Researcher: The target is bacterial ribose 5-phosphate isomerase B, and the binder is a nanobody.

Target sequence: MNIIIASDHAGYNLKENIKKNISKFNLNIKDVGCYSNDSVDYPVYAHKLIKEFTLNKYNFGILICGTGNGIAMTANKYKDIRAAVCWNNEIAKLVKKHNNANILCLPARFISLEMANKIINNFINSDFEGGRHLKRIKKINK

Starting nanobody: DVQLQESGGGLVQAGGSLRLSCAASGSTVSDLIMGWWRQAPGKEREFVARIFGGGSTNLADSVKGRFTISIDSAENTLALQMNRLKPEDTAVYYCFAFGSDLYWGQGTQVTVSS

The predicted pose of the binder on its target:
Amino acid sequence: MNIIIASDHAGYNLKENIKKNISKFNLNIKDVGCYSNDSVDYPVYAHKLIKEFTLNKYNFGILICGTGNGIAMTANKYKDIRAAVCWNNEIAKLVKKHNNANILCLPARFISLEMANKIINNFINSDFEGGRHLKRIKKINK
Amino acid sequence: DVQLQESGGGLVQAGGSLRLSCAASGSTVSDLIMGWWRQAPGKEREFVARIFGGGSTNLADSVKGRFTISIDSAENTLALQMNRLKPEDTAVYYCFAFGSDLYWGQGTQVTVSS
């Protein structure tokens, strides 16, 4: 499984802890920034991640900012990207099962590391259900 | 909190088999990412295998084709079936789980004699 991750400064510490945990699973994770707590603009890192995501084969991406909303809004400007903000483990299951999200967005200021771990576990451990859900997600692009 | 208890270690002759078990409490195994690491005397801890709650597995190259990892949701256990054991497989085997945090078992000794 190949994962790509990015954040702004508000998500930096959460991103670094997620990378540490994921390394225990023998998984490949590519970090495309940011690389410190210094203030940065979240759209820069959303664009950087999506560019790399579309050029190479990744199972999903993780984008982190303060609320998760701005970085998700930026990611969703791309045609084949389904970015979803998740703040609990049940939403994380459903965005995979029903919406086939390919970018997981985390609101670093509003969740603990423990909740982020639960969200990632449920996202990884859930499968897209297809069927009527496939028909619906095909309508997201005009 | 998740608690992990390994069992099934022991002494076995080269070419033999062992089945390790890891009982989980405090969470359902299907909600965890679980696996095995091992540490031989004087060596660093080495990844052996992991399994996702959905059943997807990954094994280290050194054990592919010889070891199988599985979960039993009814018993809430993780298993490692180890076949065609080699002296190089001698180590303490640690169960791990990732849920709200990383959790480790106490380890179980596997010794493979020539």

Which site does it cover?

Modeller: Numbering each chain sequentially, it covers target residues N21 to L27, where a helix runs into a loop, and the helical stretch from N117 to N125. Several nanobody side chains gather around target F25. All structures and binding effects here are computed, and none has been tested experimentally.

Researcher: Claim: the nanobody's I33Y mutant binds better than the starting design. Agree or disagree?

Modeller: Disagree; it is predicted to bind far worse. I33, in CDR1, rests against target F25, N121 and I124. Tyrosine yields no reliable pose, perhaps because its ring is too large for that space.

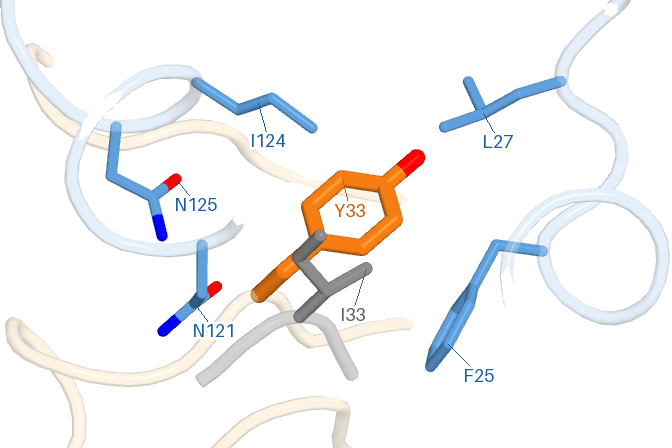
I33Y near target F25, N121 and I124, with the old side chain gray, the new one orange and target residues blue. Dashes in these pictures mark polar contacts in a single prediction; a bond that most other predictions lack is treated as absent in the text.

Researcher: Does S100Q strengthen, weaken or preserve binding?

Modeller: It weakens it greatly, by this prediction. S100, in CDR3, lies against target K118, and its backbone hydrogen-bonds to N117. The mutant's placement is uncertain, but the longer glutamine may crowd this close approach.

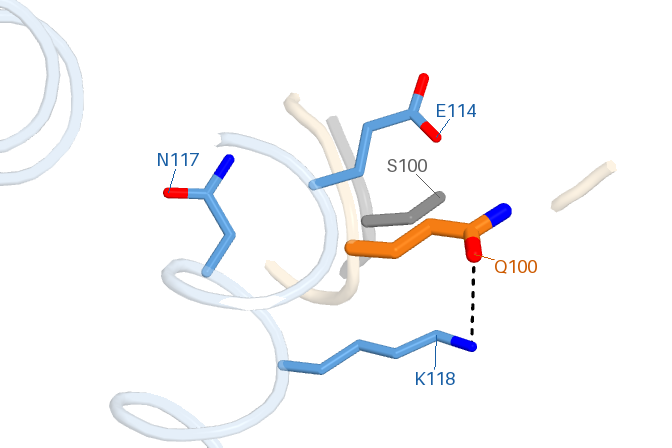
S100Q beside target E114, N117 and K118.

Researcher: How does S100A compare with the running best?

Modeller: Its predicted affinity falls short, and again there is no trustworthy pose. Alanine could still make the backbone bond to target N117, so smallness alone seems insufficient. The serine hydroxyl may help, though the contacts don't show how.

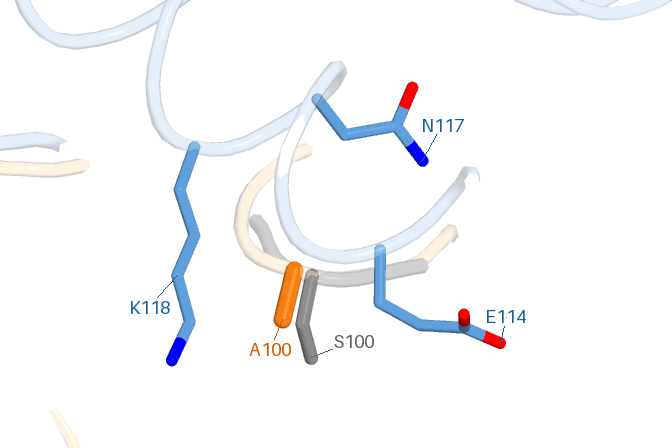
S100A beside target E114, N117 and K118.

Researcher: Claim: F98Q improves binding. Agree or disagree?

Modeller: Disagree; predicted binding is far worse. The ring of F98, in CDR3, touches target N21, F25, N117 and N121, bridging both halves of the site. Flexible, polar glutamine probably cannot replace that broad surface, and the mutant has no dependable pose.

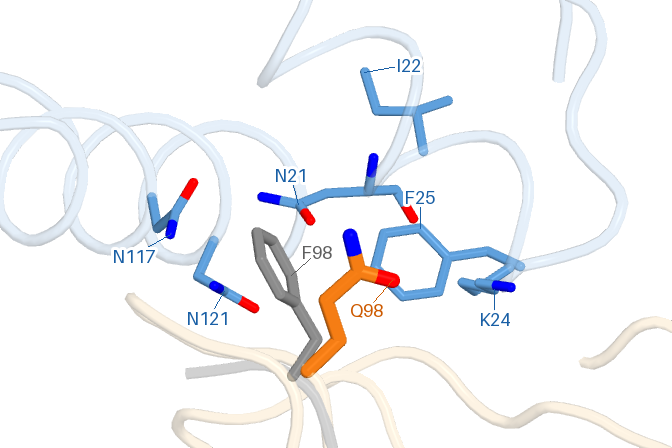
F98Q laid onto the earlier design's pose, near target N21, F25, N117 and N121.

Researcher: What is your estimate for F98V?

Modeller: It greatly weakens predicted binding and leaves the pose unresolved. Valine is hydrophobic but likely too short to span the four target residues that phenylalanine reaches.

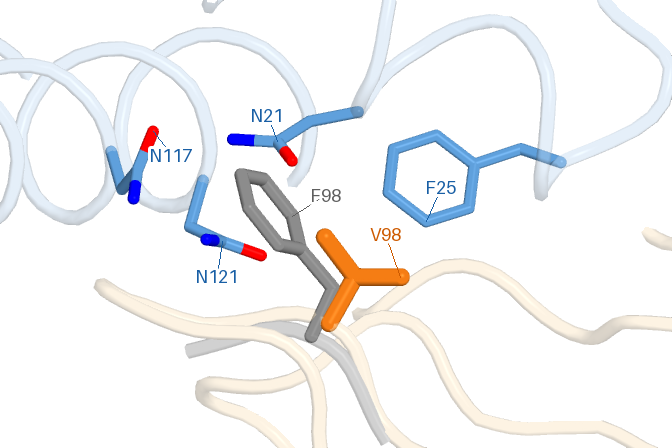
F98V laid onto the earlier design's pose, near target N21, F25, N117 and N121.

Researcher: How does L102S compare?

Modeller: It falls short in predicted affinity. L102, in CDR3, leans on target N21 and K24. The mutant cannot be placed with confidence, but serine presumably offers too little nonpolar surface to cover them.

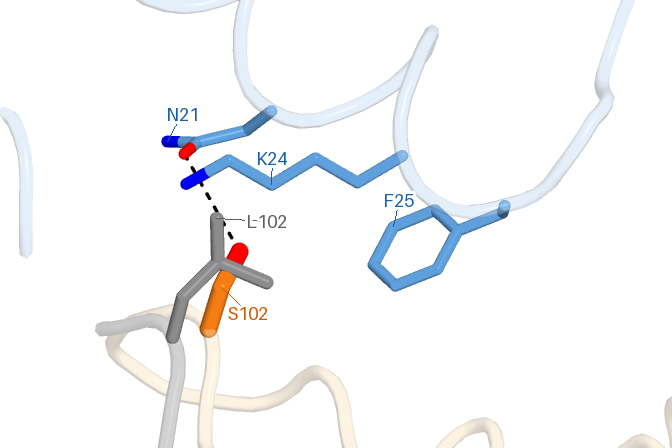
L102S near target N21, K24 and F25.

Researcher: Claim: R50Y beats the running best. Agree or disagree?

Modeller: Disagree; it is expected to bind worse. R50, in CDR2, lies against target F25 and hydrogen-bonds to its backbone. Tyrosine gives no convincing pose; its rigid ring may not fit where arginine can bend.

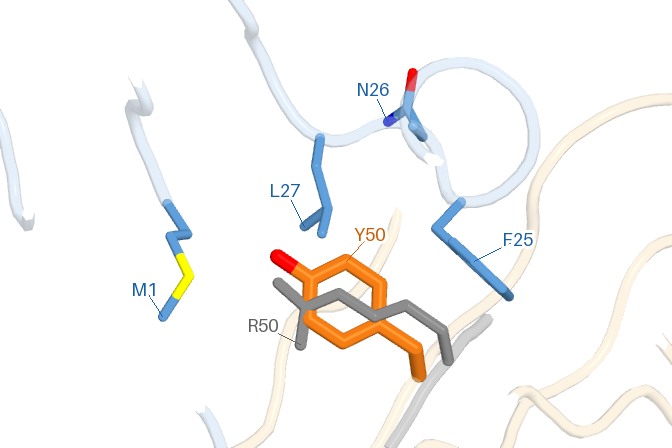
R50Y near target F25, N26 and L27.

Researcher: Does G54T strengthen, weaken or preserve binding?

Modeller: It strengthens it, by this prediction, and becomes the running best. G54, in CDR2, only grazes target N125. Threonine supplies a small side chain that settles against it, plausibly filling unused space.

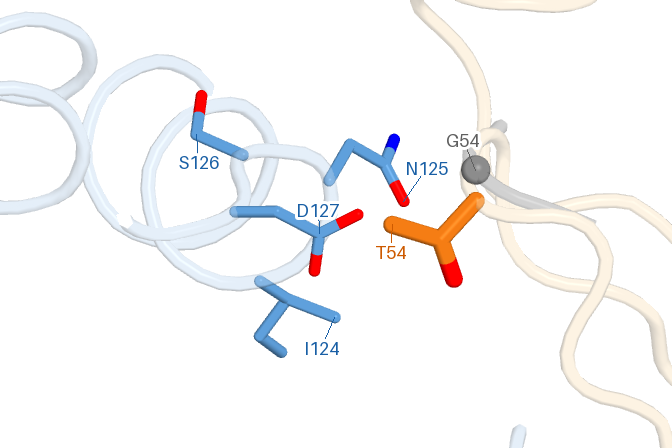
G54T near target I124, N125, S126 and D127.

Researcher: How does F98S compare with that design?

Modeller: It falls far short in predicted affinity. Serine still touches target F25 and hydrogen-bonds to N121 through both side chain and backbone, while nanobody L102 gains contact with F25. But position 98 no longer reaches target N21 or N117, suggesting that the bonds cannot make up for the ring's coverage.

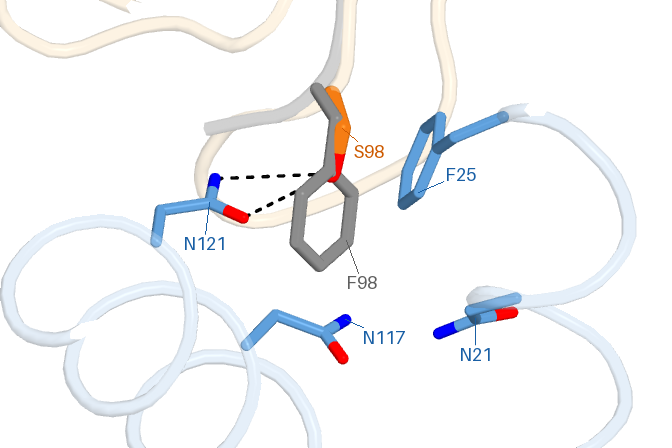
F98S near target N21, F25, N117 and N121.

Researcher: Claim: R50V is a better binder. Agree or disagree?

Modeller: Agree, it is predicted to bind better, and it joins G54T in the running best. Valine gives up the hydrogen bond to target F25 but stays against that residue. Nanobody F52 trades target M1 for F25, and nanobody N58 now bonds to the backbone of target N26. A compact hydrophobe may let its neighbours close around F25.

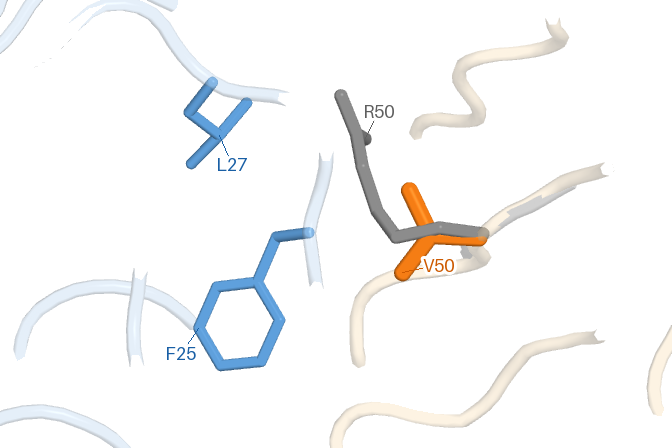
R50V beside target F25 and L27.

Researcher: What is your estimate for F98D?

Modeller: It sharply weakens predicted binding. Aspartate keeps target F25 and hydrogen-bonds to N121, but loses N21 and N117. Other contacts shift too: nanobody I33 leaves target I124 for N121 and N125. Losing the ring and putting a charge beside F25 are both likely costs.

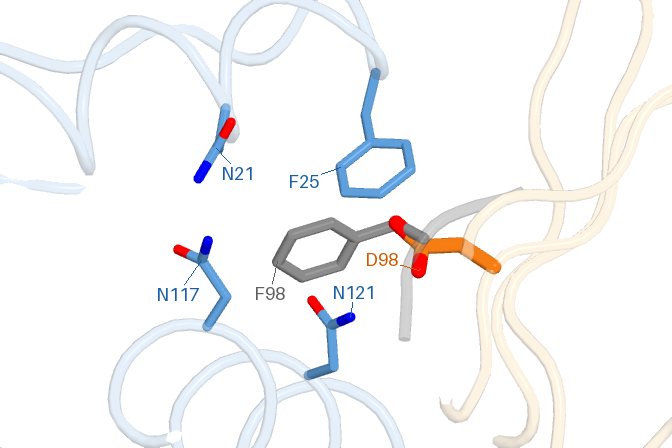
F98D near target N21, F25, N117 and N121.

Researcher: How does L102I compare?

Modeller: It closely matches the running best in predicted affinity, so leucine stays. Isoleucine covers the same target residues, N21 and K24, while nanobody T54 gains target D127 and nanobody F52 loses F25. A similarly sized hydrophobe seems sufficient here.

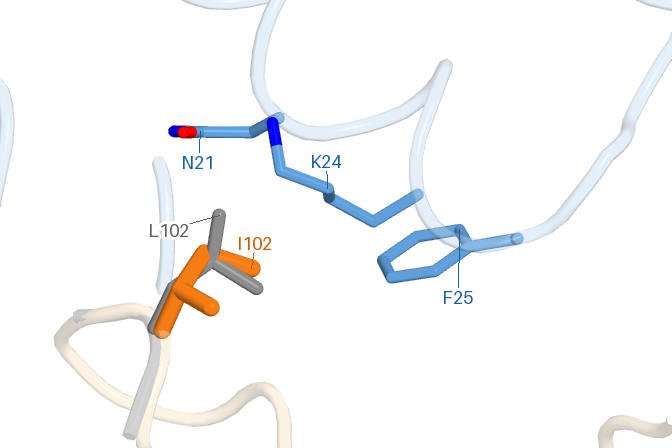
L102I near target N21, K24 and F25.

Researcher: Claim: V50Y improves binding. Agree or disagree?

Modeller: Disagree; it is predicted to bind far worse. Tyrosine reaches target L27 as well as F25, and nanobody D31 gains a salt bridge with target K93. However, nanobody I33 loses F25, and framework W37 loses its hydrogen bond to the backbone of target K24. The ring seems to push the interface out of register, consistent with R50Y.

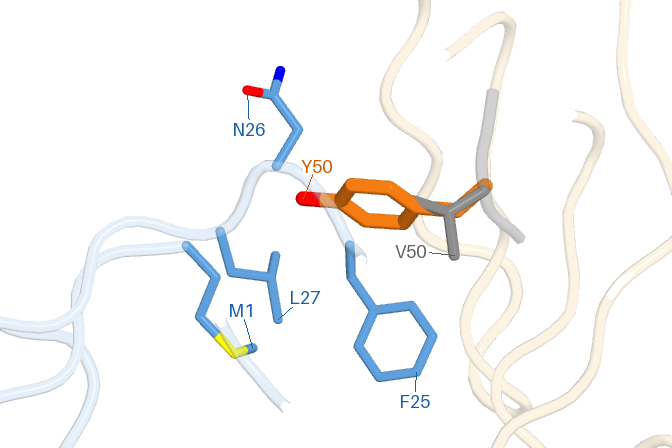
V50Y near target M1, F25, N26 and L27.

Researcher: Does F52I strengthen, weaken or preserve binding?

Modeller: It weakens it greatly, by this prediction. F52, in CDR2, sits on a hydrophobic patch of target F25, L27 and I124. Isoleucine keeps I124 but exchanges the other two for M1 and N125, apparently a poor trade for the ring's contact with F25 and L27.

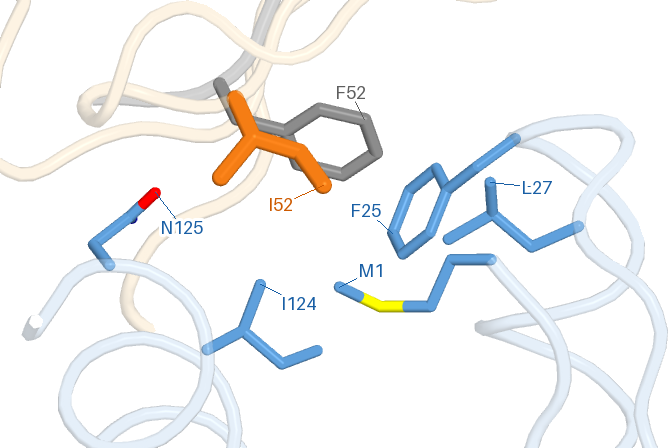
F52I near target M1, F25, L27, I124 and N125.

Researcher: How does G99W compare?

Modeller: It outperforms the running best in predicted affinity and is carried forward. G99, in CDR3, merely brushes target N117, K118 and N121. Tryptophan lies against K118, N121 and N122, probably helping by covering helix surface that glycine leaves open, including the lysine's nonpolar stem.

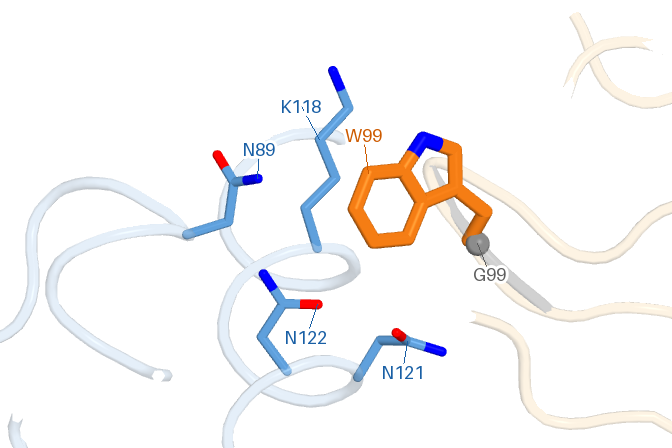
G99W near target K118, N121 and N122.

Researcher: Claim: with W99 in place, F52I improves binding. Agree or disagree?

Modeller: Disagree; predicted binding is again far worse. Isoleucine touches target M1 and I124 but loses F25 and L27, so the added tryptophan does not appear to make this ring dispensable.

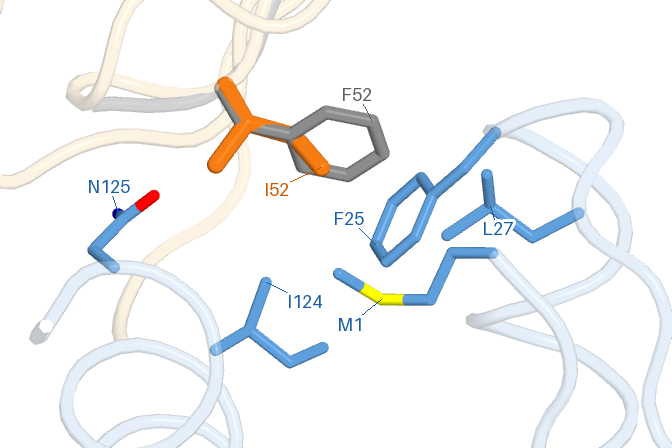
F52I in the W99 design, near target M1, F25, L27 and I124.

Researcher: Which design is best overall?

Modeller: The one carrying R50V+G54T+G99W. It is predicted to bind far better than the start, with a confidently modelled interface.

Final nanobody: DVQLQESGGGLVQAGGSLRLSCAASGSTVSDLIMGWWRQAPGKEREFVAVIFGTGSTNLADSVKGRFTISIDSAENTLALQMNRLKPEDTAVYYCFAFWSDLYWGQGTQVTVSS

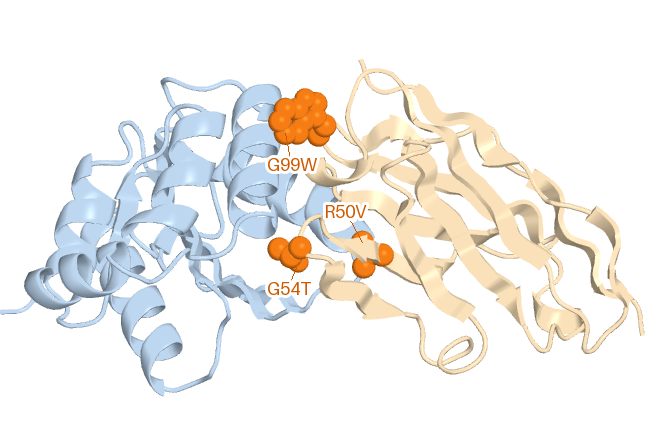
The final complex, with the target pale blue, the nanobody pale orange and side chains that differ from the start as orange spheres.

Researcher: What does this target want from a binder?

Modeller: The predictions favor a close hydrophobic enclosure of target F25. On the nanobody, that means phenylalanine at 98 to bridge the two helices, phenylalanine at 52 to cover target F25, L27 and I124, and compact aliphatic side chains at 33 and 50. Nanobody W37, F47, N58 and F96 also meet the target's K24 to N26 stretch, though their importance is untested.

Around that core, the predictions favor nanobody T54 against target N125, W99 along the helix from target K118 to N122, serine at 100, and leucine or isoleucine at 102. They argue against tyrosine at 33 or 50, isoleucine at 52, glutamine or alanine at 100, and serine at 102. They also disfavor smaller or polar replacements for F98, even those that add a hydrogen bond.